Student: The target is the cyclophilin-type domain of the yeast prolyl isomerase CPR6: FFDISIGGKPQGRIVFELYNDIVPKTAENFLKLCEGNAGMAKTKPDVPLSYKGSIFHRVIKDFMCQFGDFTNFNGTGGESIYDEKFEDENFTVKHDKPFLLSMANAGPNTNGSQAFITCVPTPHLDGKHVVFGEVIQGKRIVRLIENQQCDQENNKPLRDVKIDDCGV

The starting design is a 68-residue minibinder: DFKKVLDELVDKYGVPRESVEPRIERAHRILNEILKKEGVSEEEAKKIREKFYKKFKEMAREFWEESQ

Folding the sequences together gives this model.
Amino acid sequence: FFDISIGGKPQGRIVFELYNDIVPKTAENFLKLCEGNAGMAKTKPDVPLSYKGSIFHRVIKDFMCQFGDFTNFNGTGGESIYDEKFEDENFTVKHDKPFLLSMANAGPNTNGSQAFITCVPTPHLDGKHVVFGEVIQGKRIVRLIENQQCDQENNKPLRDVKIDDCGV
Amino acid sequence: DFKKVLDELVDKYGVPRESVEPRIERAHRILNEILKKEGVSEEEAKKIREKFYKKFKEMAREFWEESQ
């Protein structure tokens, strides 16, 4: 789960279901980053491997809401529990609907900690991004995030969308 | 064809045009920008757009039904 605040005001909880049977390695990474007990980031030793306290740094209405850069808070960072990056596990689940949970990346086999929640079907991402779960509670909160006013150049919400707490 | 999908949503399912038209237009534009950036062939892009329209229609119908 993610407990979300917008501009410092609590909005409630988003709950995810992870596809552990289809993408166990990718799901375990997300699970451990939610638990926050996988240790410290190798790339930034003072930063825990955790989504807690990080933000949605890139939000594009009618596309997706992106998060998970807990080292740089801008899309250039993040780290997986396995190492800085890990391989694309498979592309079995397609971006067929909104509210899917999928890995952000910088090309083939570059999964770290950044992920996104789809806001519409995104089939142009099929075969390029690993879908590993879906939102099962708090879809209204995802829509609140999607509809935030954002910077026109970098798509960062003008009011911080923060993961105040996360867990299992 | 996104116009045909929009017309079907409005006419068959009673979805307000103003609630869905800017959304499908924006989503379609973003999808095409990414396909162009990745250098996807027009033949592949056409197949992806057809899948997008099918899935978008399903999403818009479900959203409208939930709001009733």

Where do they meet?

Tutor: Binder helix 2 runs past target residues K61, D62, F63, H124 and K128, while helix 3 covers the target's D96, P98, P121 and P123 and reaches its R143. All structures and binding outcomes here come from prediction, with nothing measured. Each mutant is made from and compared with the template, the best binder so far.

Student: What does K55→M + M59→Y do?

Tutor: K55 forms a salt bridge with target D96, and M59 rests on target P98, V120 and P121. Computed binding goes down, and the mutant cannot be placed reliably. Either the lost charge or the bulkier ring could be responsible.

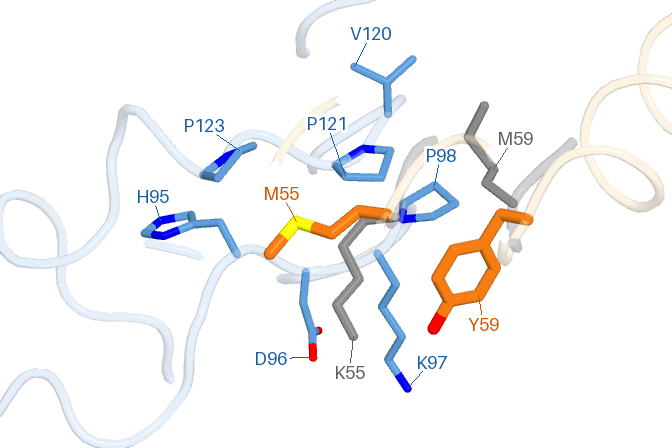
K55→M + M59→Y near target D96, P98, V120 and P121, with old side chains gray, new ones orange and target residues blue. Here and below, any dashes link polar atoms that lie close in one sampled model; a bond that most other predictions lack is treated as absent in the text.

Student: And R23→L + V40→K?

Tutor: R23 pairs with target D62, while V40, in a loop, only grazes target K128. Predicted affinity falls sharply, leaving no dependable pose. Losing the salt bridge may matter, as may putting a positive charge near K128.

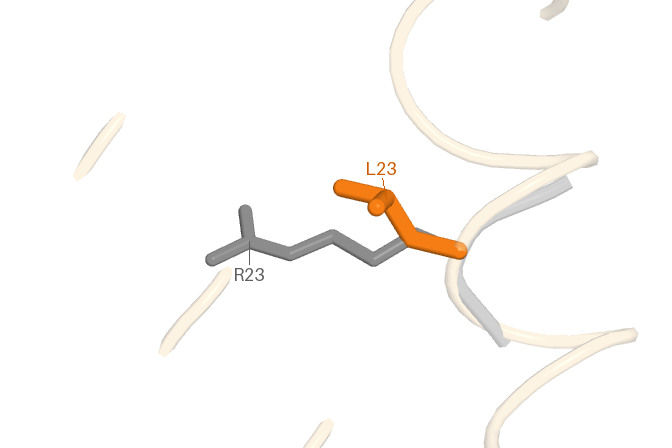
R23→L, with the old binder overlaid on the new pose and no target residue near enough to draw.

Student: What about S19→L + K51→E?

Tutor: S19 has no lasting contact, but K51 bridges to target D96 and D126 and touches P123. This mutant ranks lower. Its placement is uncertain, though those aspartates would plausibly repel a glutamate.

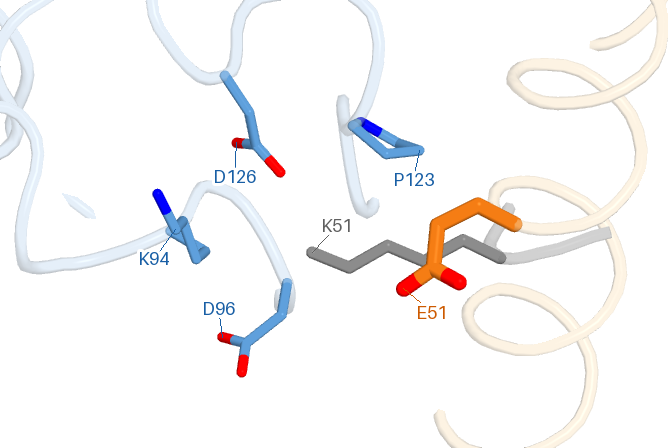
K51→E near target D96, P123 and D126.

Student: How does L31→M + I34→F fare?

Tutor: L31 lies against target P123 and H124, and I34 against target F63 and H124. The pair is expected to help and enters the template. M31 keeps H124, while F34 meets target H124, L125 and K128. The broad ring may cover that patch better, although both mutations arrive together.

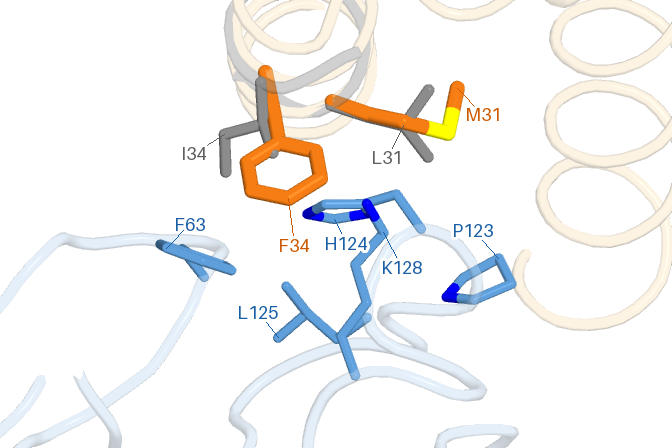
L31→M + I34→F beside target F63, P123, H124, L125 and K128.

Student: What happens with K55→Q + F63→E?

Tutor: K55 has its salt bridge to target D96, and the binder's own F63, in helix 3, leans on target F99 and R143. Predicted affinity rises greatly, so both are kept. Q55 still touches target D96 and P121 without the bridge, and E63 forms one with R143. That new charge pair is a likely reason, but its effect is not isolated.

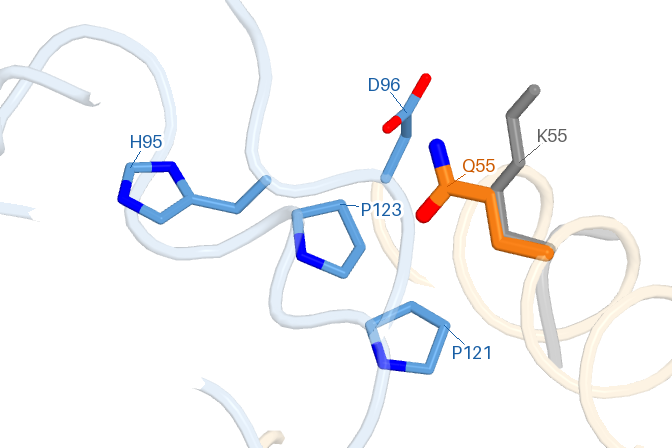
K55→Q beside target D96 and P121.

Student: And I30→Y alone?

Tutor: I30, in helix 2, sits against target F63. The mutation is predicted to be damaging. Tyrosine touches target I60 instead, suggesting that its large ring fits poorly where isoleucine sits.

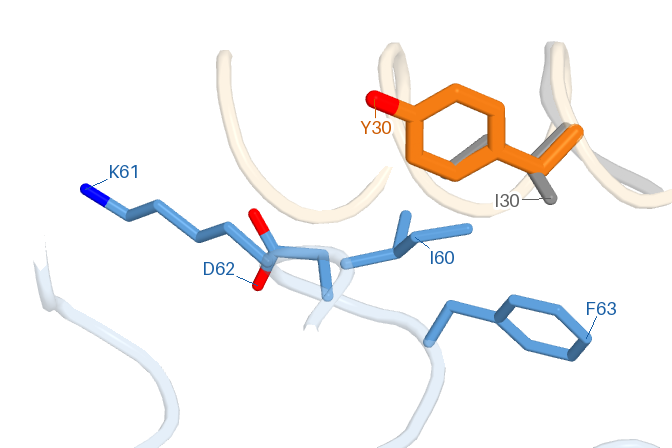
I30→Y near target I60 and F63.

Student: What does M31→L do here?

Tutor: M31 touches target H124. Computed binding is essentially unchanged, and the template keeps methionine. Leucine also reaches target P123, with no evident benefit in this setting.

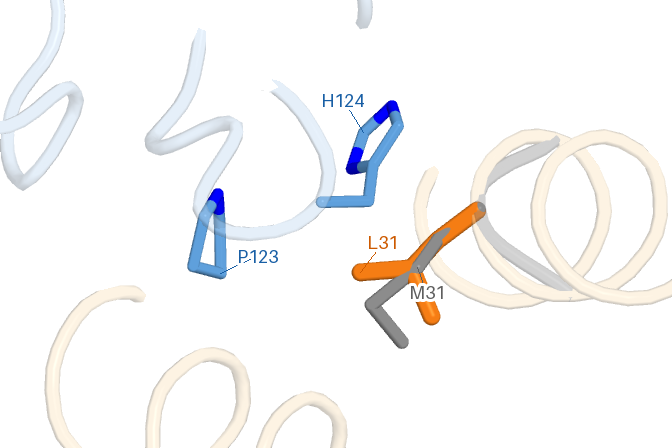
M31→L beside target P123 and H124.

Student: How about N32→S + Q55→R?

Tutor: N32, in helix 2, has no regular partner, and Q55 lies on target D96 and P121. The mutant ranks slightly lower. S32 stays uninvolved and R55 restores a salt bridge to D96, but binder R26 loses one with target D62, which may offset the gain.

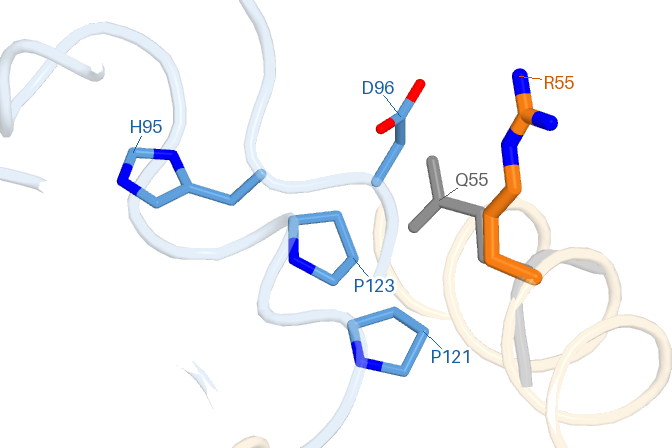
Q55→R beside target D96 and P121.

Student: And R23→A + Q55→K?

Tutor: R23 bridges to target D62, with Q55 again on D96 and P121. Together the mutations are expected to hurt. Alanine hardly reaches D62, and lysine keeps glutamine's contacts without adding a salt bridge. Both mutants lacking R23 do poorly, which suggests it matters, though each carries another mutation.

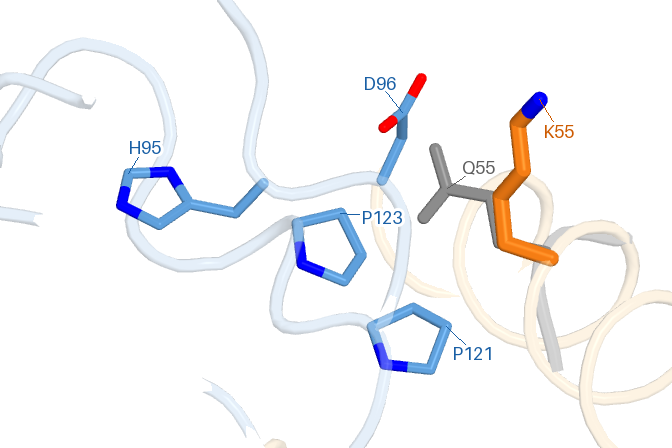
Q55→K beside target D96 and P121.

Student: What comes of R26→N + F52→L?

Tutor: R26 pairs with target D62 but sits near the positive target K61, and F52 rests on target P123. Computed binding goes up slightly, making this the template. N26 hydrogen bonds to D62 and the K61 backbone, while L52 touches target P121 and P123. Less charge repulsion, an easier fit against the prolines, or both could explain it.

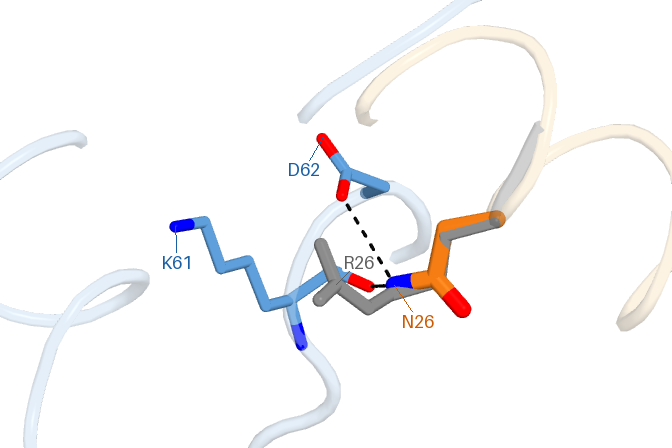
R26→N beside target K61 and D62.

Student: What about F34→H + I48→H?

Tutor: F34 covers target H124, L125 and K128, and I48, in helix 3, meets target P123 and H124. Predicted affinity falls a little. H34 gives up K128 and H48 gives up P123, so the more polar histidines probably cover this surface less well.

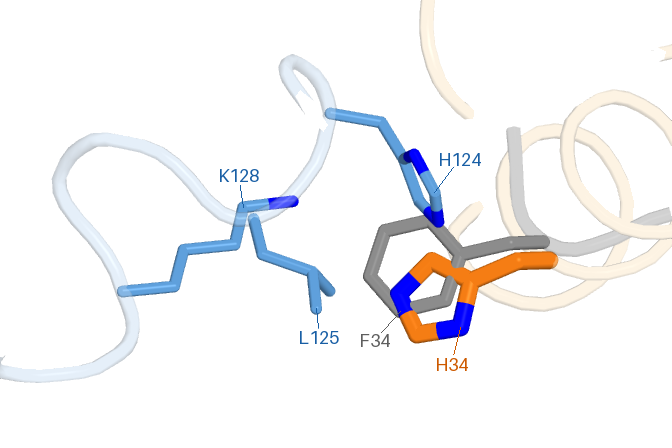
F34→H beside target H124, L125 and K128.

Student: And M31→L on the present template?

Tutor: M31 now touches both target P123 and H124. The mutation is predicted to be slightly advantageous and is carried forward. Leucine has the same partners, so the contacts do not explain the gain. Since the same swap is neutral with binder R26 and F52, any preference seems small and dependent on its surroundings.

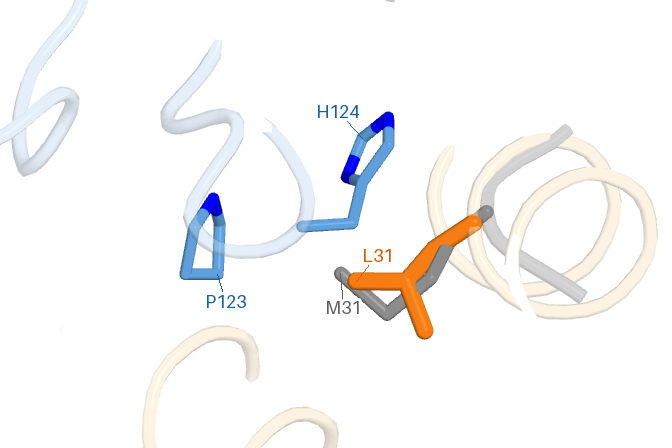
M31→L beside target P123 and H124.

Student: How does L31→M + L52→F compare?

Tutor: Both leucines touch target P123, and L31 also meets H124. The mutant ranks lower. M31 loses P123, while F52 retains it. Undoing the previous mutation should cost only a little, so phenylalanine at 52 probably adds to the loss, perhaps through its bulk.

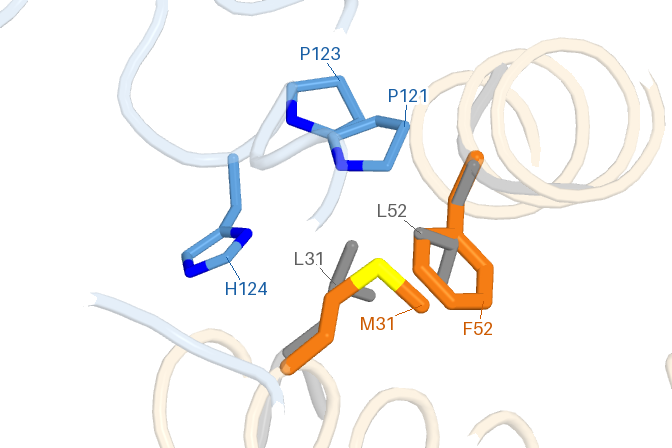
L31→M + L52→F near target P121, P123 and H124.

Student: What does I30→M do?

Tutor: I30 still rests on target F63. Methionine is predicted to be tolerated, ranking about level, and the template stays. It keeps target F63 and adds I60 and D62. A flexible chain may fit where tyrosine does not, but extra contacts need not bring a benefit.

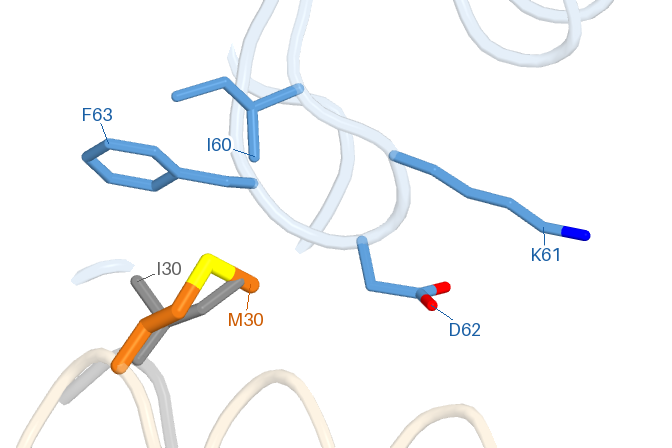
I30→M near target I60, D62 and F63.

Student: And Y53→R?

Tutor: Y53, in helix 3, makes no consistent contact with the target. Computed binding goes down. Arginine makes none either, so direct contacts offer no explanation. Tyrosine might help support the binder's own fold.

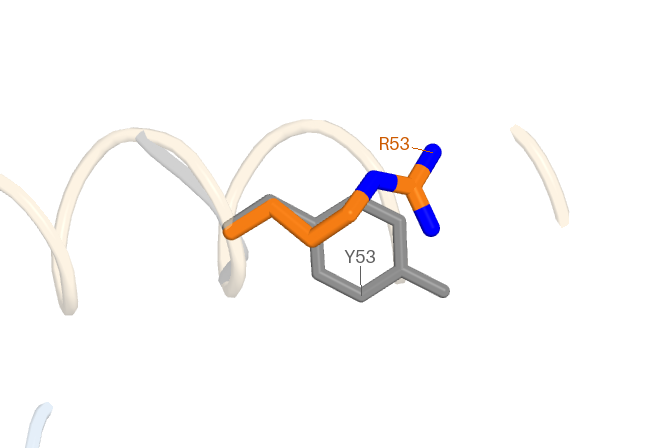
Y53→R, with no target residue near enough to draw.

Student: What happens with F34→I + K51→Y?

Tutor: F34 spans target H124, L125 and K128, and K51 lies against target P123. Predicted affinity falls steeply. I34 touches target F63 and H124, leaving L125 and K128. Y51 stays on P123, but binder L31 loses its contact there. The smaller side chain at 34 and the replacement of lysine by a bulky, uncharged ring may both contribute.

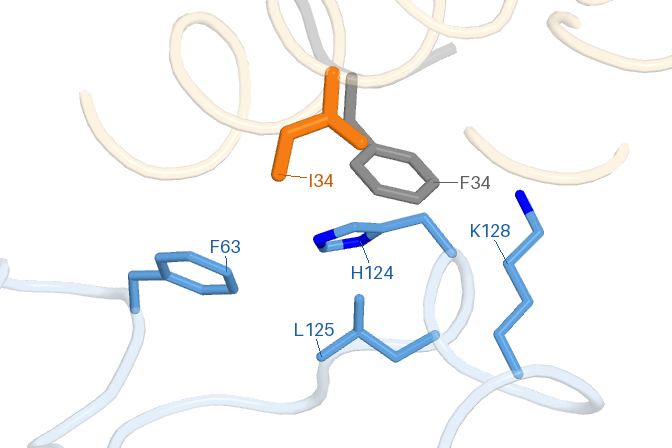
F34→I near target F63, H124, L125 and K128.

Student: Which design ranks highest overall?

Tutor: The one carrying R26→N + I34→F + F52→L + K55→Q + F63→E, with position 31 back at leucine. Its predicted binding is far better than that of the start, and its sequence is: DFKKVLDELVDKYGVPRESVEPRIENAHRILNEFLKKEGVSEEEAKKIREKLYKQFKEMAREEWEESQ

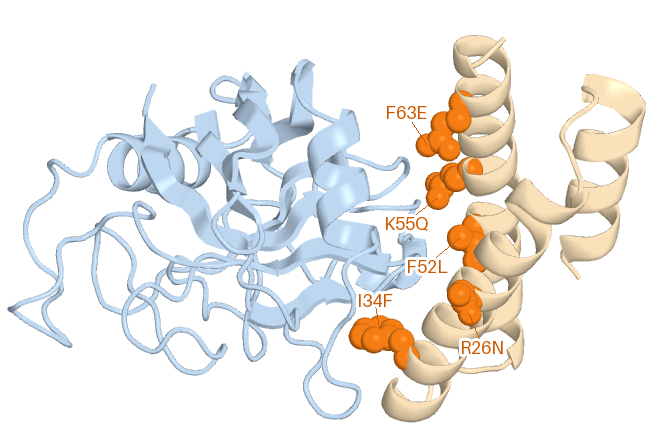
The whole final complex, with the target pale blue, the binder pale orange and side chains that differ from the start as orange spheres.

Student: So what does this target want from a binder?

Tutor: The predictions favor a nonpolar center against target P123 and H124, supplied by binder L31, L35, I48 and L52, with F34 extending to target L125 and K128. Binder position 30 suits isoleucine or methionine against target F63, and M59 covers target P98 and V120.

Around that center, they favor complementary polar groups: R23 and neutral N26 facing target D62, Q55 beside target D96, and E63 opposite target R143. Binder E38 also pairs with target K128, though no mutant tests it. Many of these preferences rest on paired mutations, so individual credit is uncertain.

They argue against tyrosine at binder position 30 and arginine at 53. More tentatively, they favor keeping R23 and K51, and avoiding histidines at 34 and 48, isoleucine at 34 and phenylalanine at 52.